# Mutating an antibody Fv against LSm5

The target was U6 snRNA-associated Sm-like protein LSm5.

Target sequence: MASQILPLELVDKCVGSKIWVVMKGEKEFSGTLVGFDDYVNMVLEDVTEYDGSGEQVKLKKILLNGNNICMLIPGGFGEEGS

Starting Fv: VH: QVQLVQSGAEVKKPGSSVKVSCKASGYTFTDHVINWVRQAPGQGLEWMGWIIPSNGFAYYNPKFKGRVTITADKSTSTAYMELSSLRSEDTAVYYCARQNRLTLLGYWGQGTTVTVSS VL: DIVMTQSPDSLAVSLGERATINCRSSQSFNDDNGRTLLEWYQQKPGQPPKLLIYKVSNRASGVPDRFSGSGSGTDFTLTISSLQAEDVAVYYCFHVYNFFRTFGGGTKVEIK

Predicted complex (target, then binder):
């Protein structure tokens, strides 16, 4: 069984870099991890959001609720050829 | 165009080390994780690890017992994989691969053949 | 650790017939099947792998409609609805969970 708990020390290694956040709903985000708290609430900036339809929305800065995060993947999924 | 160009074939003796390079172009190198994957002759694909190029943090498949070191040089947009204490079973083609949009291994290098023989 | 087991190891199918390849995970991905990062790759001799399917069922750009993916929980399937000569290859499933990544063992597809 894979760990269902994200070790905070591994999340800390992603601060300042692009990450891919998969939410429990259909939304996914790619952005620079600015910071997070002990509950894995996190702030991203320079964000691309996918809403399950494949459409992208650009956002400057967002706050994600840790309770709604399904998976955190190091590395972003920005525009191809950017 | 996104491109990953790897270093050339290597022939190595058991107990030595090999360092394979993967030069990236056509995108912002620090925005995407680079994975390393190998394939022994007639065998399946095996994930070795990945690196965050912006800060140099690498995460490894524990199978390699600390024999693999993955690094990145931001100034040359180049990732490296070094495998030490080589054994004959390390004979394989070694690939680097980058995330594509919504996928983990969308762009692949051409592969680097490493042959370990006495 | 999650182990991905593919079956069969090899498969011979007549041209124009259906090929079905299975990939099974050692752990269930319970009720959130739509969030499974499971991919399928095609590899021909002497070439790097090529992405076919991402997120269980989405075809990558340029992949013919005869390729489809499905599955949930522990069981995932790649289907080639009408096998063509150019589809002779080894097919791999690939699973991602947070920091860890795992390939299946591969399935060789041949013309019968």

Every structure and binding outcome here was predicted by computation, and none was measured in an assay.

## Design 1: H:Thr28 and H:Phe57

The first design had isoleucine in place of H:Thr28 and serine in place of H:Phe57. (H: and L: mark the antibody's heavy and light chains, each numbered sequentially; residues without a prefix are the target's.) The threonine had no stable contact, while the phenylalanine, in CDR-H2, lay against Leu10 and Lys13 of the target's helix.

One would have expected this variant to bind more weakly than the starting Fv, which remained the working design. Serine kept contact with Lys13 and hydrogen-bonded to its backbone but no longer reached Leu10. Lost hydrophobic cover was a plausible cause, although the isoleucine, also without stable contacts, could not be excluded.

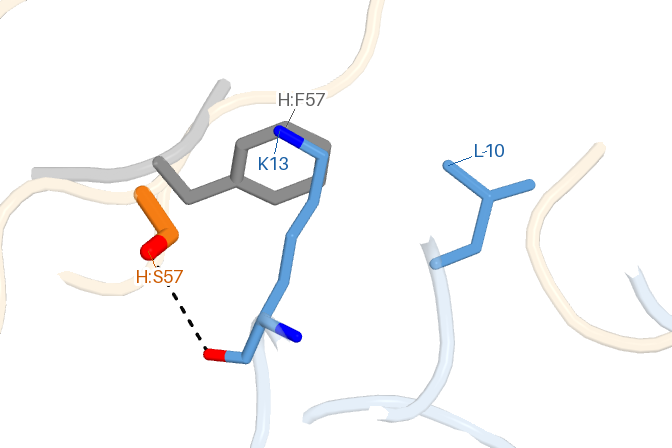
Serine in place of H:Phe57 near Leu10 and Lys13, with the old side chain gray, the new one orange and target residues blue. Dashes in these pictures mark polar contacts in a single prediction; the discussion ignores those that don't recur across predictions.

## Design 2: H:Gly106

Leucine went in place of H:Gly106, a CDR-H3 residue with no lasting hold on the target.

As a result, predicted affinity decreased, and the mutation was dropped. Leucine found no steady partner either. H:Asp31 and H:His32 lost their hydrogen bonds to the Gly76 backbone, so the added bulk may have disturbed neighboring loops.

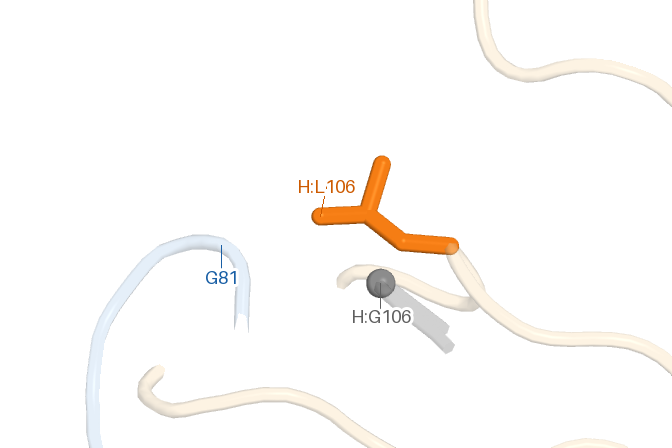
Leucine in place of H:Gly106, with Gly81.

## Design 3: H:Leu104 and L:Arg101

This design put phenylalanine in place of H:Leu104 and tyrosine in place of L:Arg101. The leucine, in CDR-H3, rested on Trp20; the arginine, in CDR-L3, only grazed Ile73 and Pro74.

With both mutations, the working design was predicted to be far outperformed, and this variant replaced it. Phenylalanine reached both Trp20 and Ile73, while tyrosine made only the same faint contacts as arginine. H:Arg101, on the other chain, gained packing on Trp20 and a salt bridge with Glu28. Fuller coverage of these hydrophobic strand residues probably helped, as might removing a charge beside them, but the two effects were not separable.

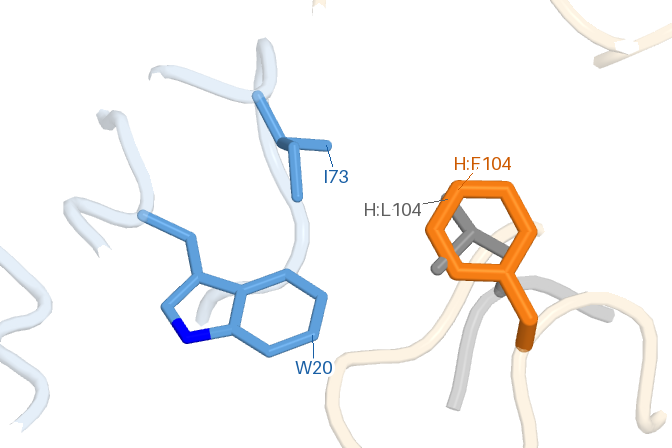
Phenylalanine in place of H:Leu104, with Trp20 and Ile73.

## Design 4: H:Asn100 and H:Phe104

Two CDR-H3 mutations came together: aspartate in place of H:Asn100, which brushed Gly76, and isoleucine in place of H:Phe104, which spanned Trp20 and Ile73.

One would have expected much weaker binding than with the working design, and neither was kept. Isoleucine retained only Trp20, aspartate scarcely touched that residue, and the H:Arg101 salt bridge to Glu28 disappeared. The smaller side chain may have left a gap, and the new negative charge may have unsettled the adjacent arginine.

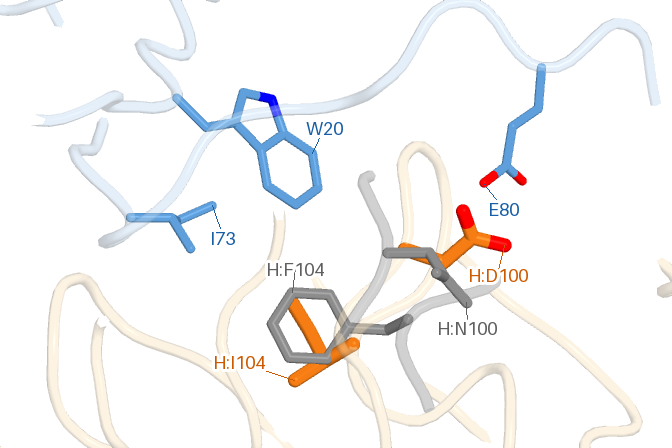
Isoleucine in place of H:Phe104 and aspartate in place of H:Asn100, with Trp20, Ile73 and Glu80.

## Design 5: H:Ser54 and L:Asn98

Here aspartate stood in place of H:Ser54 and histidine in place of L:Asn98. The serine just reached Ser17; the asparagine, in CDR-L3, contacted Leu6 and Met71 and hydrogen-bonded to the Leu72 backbone.

Computed affinity held roughly level, so the working design stayed unchanged. Histidine preserved the asparagine's interactions and added Ala2 and Ile5, while aspartate remained peripheral. Keeping the backbone bond may have mattered more than extra contact with the target's N-terminus.

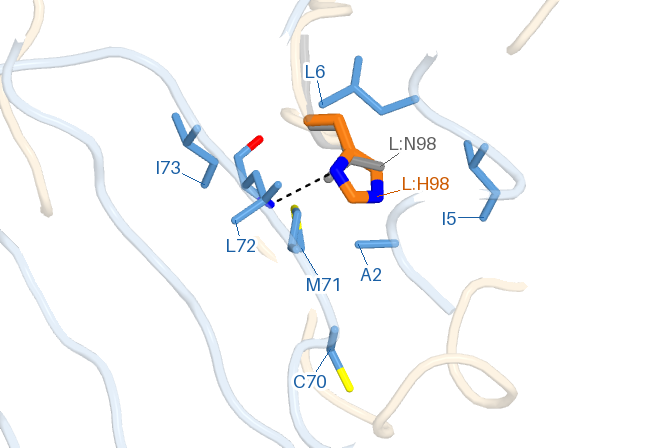
Histidine in place of L:Asn98, with Ala2, Ile5, Leu6, Met71 and Leu72.

## Design 6: L:Val96 and L:Tyr97

CDR-L3 received lysine in place of L:Val96, which packed against Ile73, and phenylalanine in place of L:Tyr97, which lightly touched Met71.

Had these gone ahead, the working design was predicted to remain by far the better binder, so both were discarded. Lysine still met Ile73, phenylalanine had no stable contact, and H:Arg101 lost Trp20 and Glu28. Bringing a charge against a hydrophobic residue was a likely cost, though the missing tyrosine hydroxyl could have contributed.

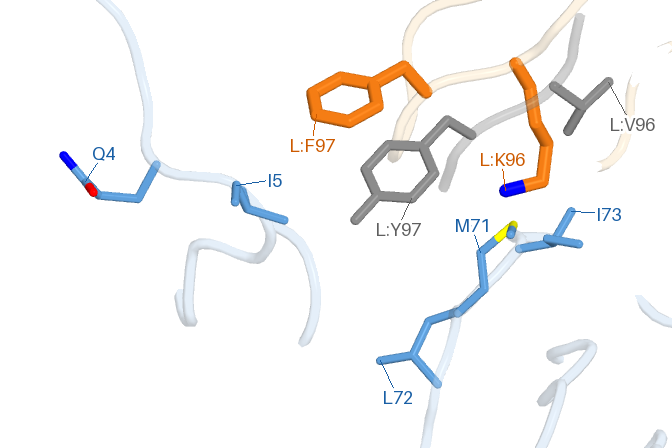
Lysine in place of L:Val96 and phenylalanine in place of L:Tyr97, with Met71, Leu72 and Ile73.

## Design 7: L:Asn98 and L:Tyr101

This variant had tyrosine in place of L:Asn98, the residue bonded to the Leu72 backbone, and phenylalanine in place of L:Tyr101, which skimmed Ile73 and Pro74.

One would have expected it to bind more weakly than the working design, and it was set aside. Phenylalanine settled onto Ile73 and tyrosine kept Leu6 and Met71, but the Leu72 bond vanished, as did H:Arg101's contacts with Trp20 and Glu28. Alongside design 5, this suggested that packing was no substitute for that hydrogen bond, although neither design isolated the position.

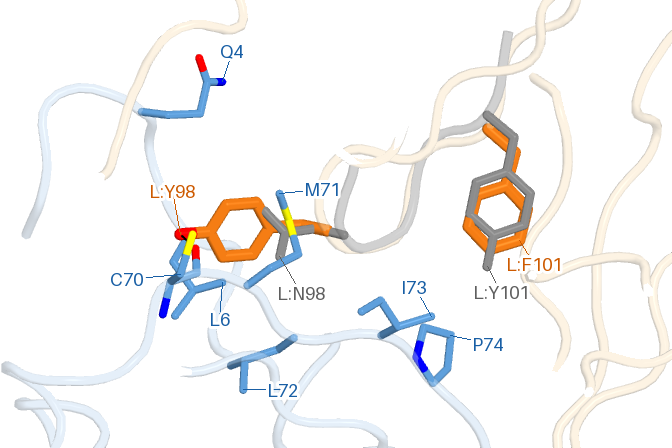
Tyrosine in place of L:Asn98 and phenylalanine in place of L:Tyr101, with Leu6, Met71, Leu72 and Ile73.

## Design 8: H:Arg98 and L:Phe99

Lysine went in place of H:Arg98, which flanked Glu79, Glu80 and Gly81 with little contact, and isoleucine in place of L:Phe99, which bridged Leu6, Leu10, Cys14 and Pro74.

As a result, modelled affinity fell steeply, and neither was retained. Isoleucine reached only Leu10, and lysine had no regular partner. The hydrophobic surface between the helix and Pro74 seemed to need a broad ring, though the lysine may have shared responsibility.

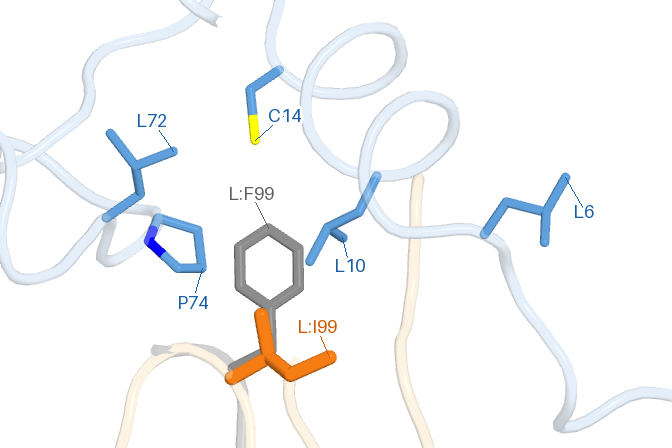
Isoleucine in place of L:Phe99, with Leu6, Leu10, Cys14 and Pro74.

## Design 9: H:Gly106

Leucine in place of H:Gly106 was tried again, now alongside the mutations from design 3. The glycine still had no steady contact.

This time the working design was predicted to be about matched, and it stayed in place. Leucine only brushed Gly81 and Ser82 at the target's C-terminus. The contrast with design 2 suggested that its cost depended on the surrounding residues.

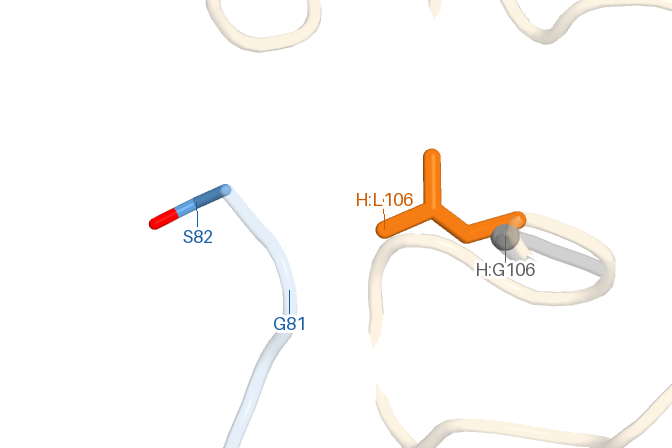
Leucine in place of H:Gly106, with Gly81 and Ser82.

## Design 10: H:Tyr27 and L:Tyr101

The mutations were glycine in place of H:Tyr27, a CDR-H1 residue grazing Ser82, and aspartate in place of L:Tyr101, beside Ile73 and Pro74.

One would have expected far weaker binding than with the working design, and both were rejected. Glycine hardly met Glu79, and aspartate had no stable contact. H:Phe104 and H:Arg101 both left Trp20, and the latter lost Glu28. One or both tyrosines probably supported the binding loops, and a carboxylate would be poorly suited to the nonpolar surroundings of Ile73.

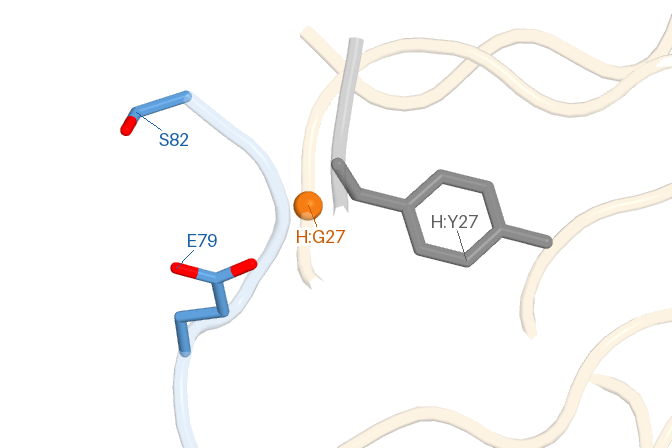
Glycine in place of H:Tyr27, with Glu79 and Ser82.

## Design 11: H:His32 and H:Gly106

Tyrosine in place of H:His32 was combined with leucine in place of H:Gly106. The histidine, in CDR-H1, lay against Gly78, and H:Gly106 had no consistent partner.

As a result, predicted affinity increased, and both entered the working design. Tyrosine packed on Phe77, as H:Asp31 now did, and H:Arg101 gained hydrogen bonds to Tyr50 and, backbone to backbone, to Phe77. Leucine made no steady contact and had been neutral alone in design 9, so the tyrosine probably drove the gain, perhaps by steadying the target's glycine-rich tail through ring-to-ring packing.

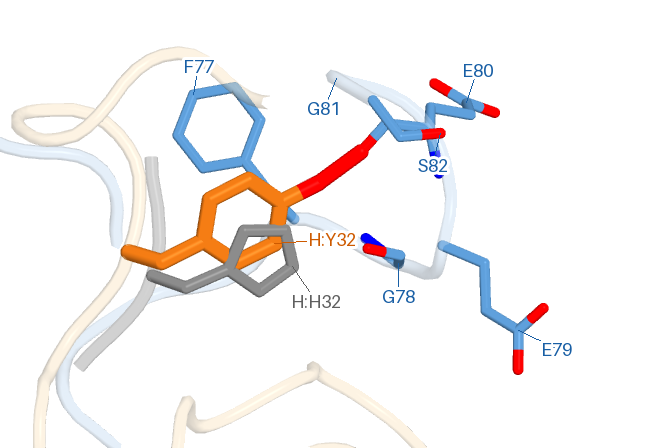
Tyrosine in place of H:His32, with the target's tail from Phe77 to Ser82.

## Design 12: H:Ser54 and H:Arg98

Threonine went in place of H:Ser54, at the fringe of Ser17, and lysine in place of H:Arg98, which by now had no stable contact.

Had these gone ahead, the working design was predicted to stay the better binder, so neither was adopted. Threonine only skimmed Gly16 and Ser17, and lysine engaged nothing steadily. Direct contacts explained little, but H:Arg101 lost its bonds to Tyr50 and Phe77, hinting at a change in the shape of CDR-H3.

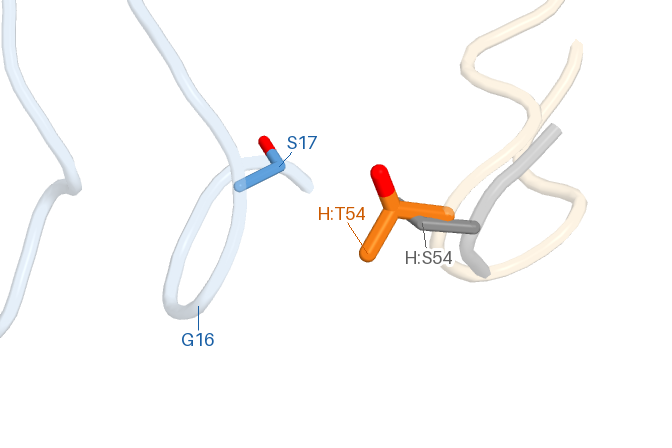
Threonine in place of H:Ser54, with Gly16 and Ser17.

## Design 13: H:Asp31 and H:Ile52

This design had lysine in place of H:Asp31, which leaned on Phe77, and asparagine in place of H:Ile52, a CDR-H2 residue packed on Pro74.

One would have expected it to bind much more weakly than the working design, and it was abandoned. Lysine kept Phe77, while asparagine traded Pro74 for a hydrogen bond to Ser17. Such a bond competes with water and may not have repaid the lost nonpolar packing; the charge reversal was another possible cost.

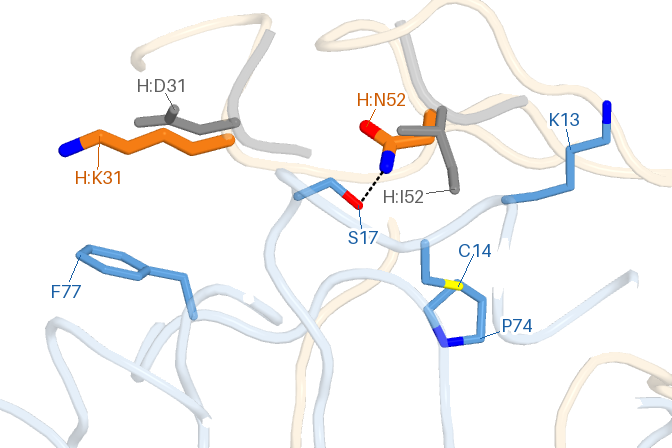
Asparagine in place of H:Ile52 and lysine in place of H:Asp31, with Ser17, Pro74 and Phe77.

## Design 14: H:Tyr27 and L:Leu37

Lysine was put in place of H:Tyr27, then without lasting contacts, and histidine in place of L:Leu37, a CDR-L1 residue covering Trp20, Met71 and Ile73.

As a result, computed affinity dropped sharply, and the working design stood. Histidine kept Trp20 and Met71 but exchanged Ile73 for Val22, lysine found no stable partner, and the Fv shifted on the target. A polar ring may have fitted this hydrophobic patch poorly, or CDR-H1 may have needed its tyrosine for support.

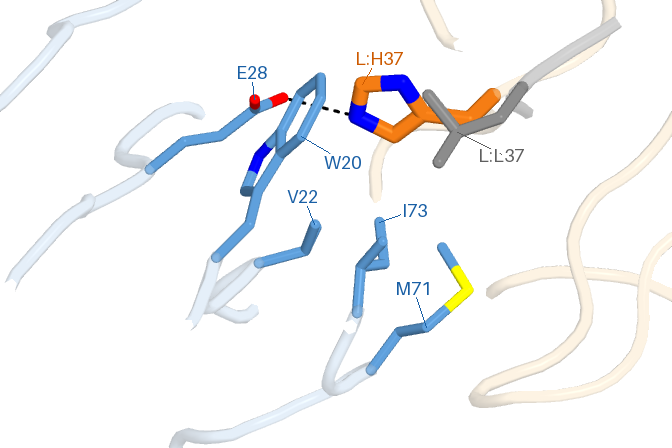
Histidine in place of L:Leu37, with Trp20, Val22, Met71 and Ile73.

## Design 15: L:Tyr97

The sole mutation was isoleucine in place of L:Tyr97, which now rested on Met71.

Had it gone ahead, the working design was predicted to be the tighter binder, so tyrosine stayed. Isoleucine made only slight contact with Met71. Phenylalanine had also failed to hold that residue in design 6, suggesting that the whole tyrosine, hydroxyl included, suited the position.

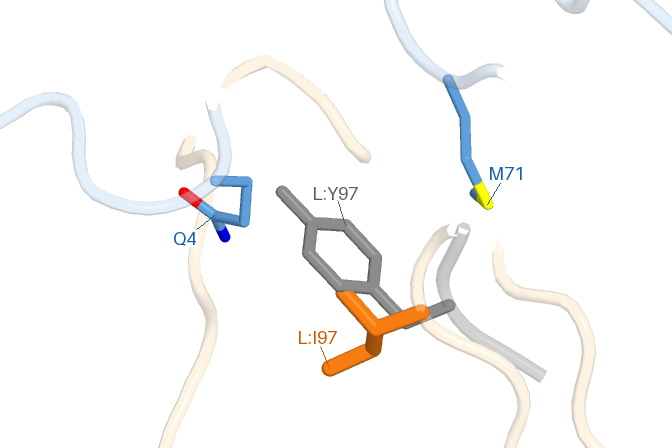
Isoleucine in place of L:Tyr97, with Gln4 and Met71.

## Design 16: H:Leu102

Proline went in place of H:Leu102, a CDR-H3 residue lying against Trp20.

One would have expected tighter binding than with the working design, and the proline was carried forward. It scarcely touched Trp20, so its own packing did not explain the gain. H:Tyr32 acquired a hydrogen bond to the Gly81 backbone and L:Arg35 met Cys70, although H:Arg101 lost its Tyr50 bond and L:Leu37 lost Ile73. Proline restricts backbone rotation and may have held the loop in a favorable shape.

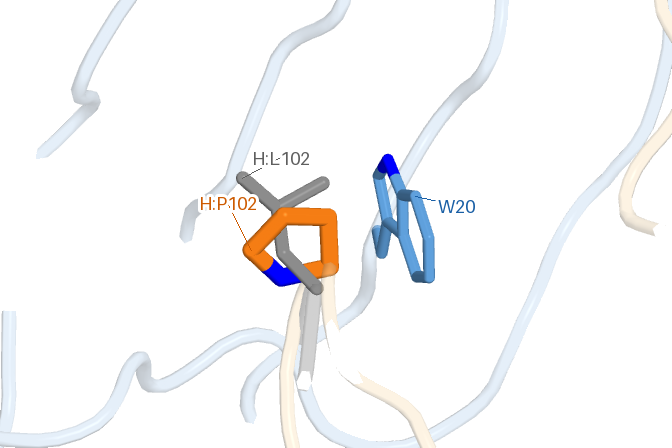
Proline in place of H:Leu102, with Trp20.

## Design 17: H:Tyr59

Tryptophan was tried in place of H:Tyr59, which packed on Leu10 from CDR-H2.

As a result, predicted affinity decreased, and tyrosine was retained. Tryptophan kept Leu10 and its neighbors gained helix contacts, but H:Tyr32 lost its Gly81 bond and H:Leu106 lost a contact with Glu79. The larger ring may have improved the fit on the helix at the expense of the tail.

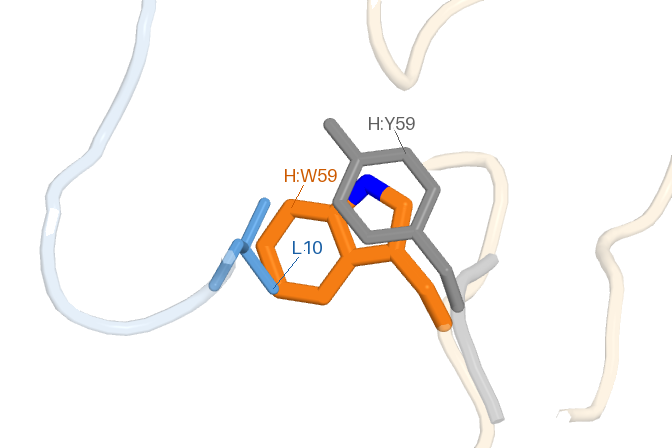
Tryptophan in place of H:Tyr59, with Leu10.

## The best design and what the target favors

Design 16 was the best overall, predicted to bind far more tightly than the starting Fv through a confidently modelled interface. It carried H:Tyr32, H:Pro102, H:Phe104, H:Leu106 and L:Tyr101.

Final Fv: VH: QVQLVQSGAEVKKPGSSVKVSCKASGYTFTDYVINWVRQAPGQGLEWMGWIIPSNGFAYYNPKFKGRVTITADKSTSTAYMELSSLRSEDTAVYYCARQNRPTFLLYWGQGTTVTVSS VL: DIVMTQSPDSLAVSLGERATINCRSSQSFNDDNGRTLLEWYQQKPGQPPKLLIYKVSNRASGVPDRFSGSGSGTDFTLTISSLQAEDVAVYYCFHVYNFFYTFGGGTKVEIK

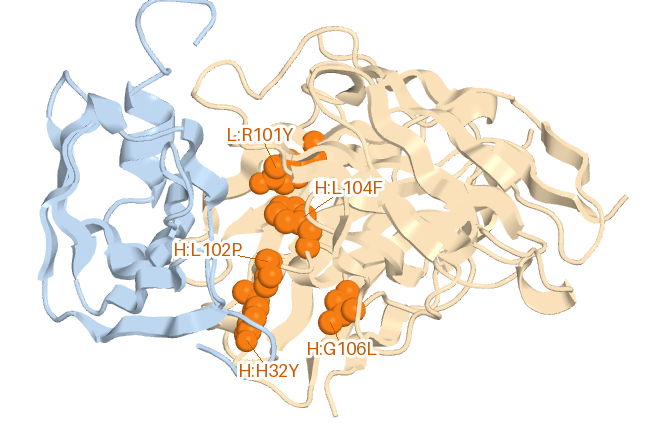
The final complex, with the target pale blue, the binder pale orange and side chains that differ from the start as orange spheres.

The predictions favored hydrophobic cover over Trp20, Met71 and Ile73, supplied by an aromatic ring at H:Phe104 together with L:Leu37, L:Val96 and L:Tyr97. Pro74 suited the nonpolar H:Val33, H:Trp50 and H:Ile52, and the helix suited aromatic H:Phe57, H:Tyr59 and L:Phe99. On the tail, H:Tyr32 provided both a ring for Phe77 and backbone hydrogen bonds.

Polar groups were favored where they had definite partners: H:Arg101, L:Arg35 and L:Lys55 formed salt bridges with Glu28, while L:Asn98 and H:Gln99 bonded to the Leu72 and Pro74 backbones. H:Pro102, and possibly H:Tyr27, H:Arg98 and L:Tyr101, appeared to matter through loop shape.

The predictions disfavored shrinking the interface aromatics, enlarging H:Tyr59, placing charged or polar groups on the hydrophobic patches, and losing the Leu72 bond or H:Arg101's hold on Trp20 and Glu28. Because most mutations came in pairs, the evidence was firmest for the single changes, which favored proline at H:102 and tyrosine at both H:59 and L:97.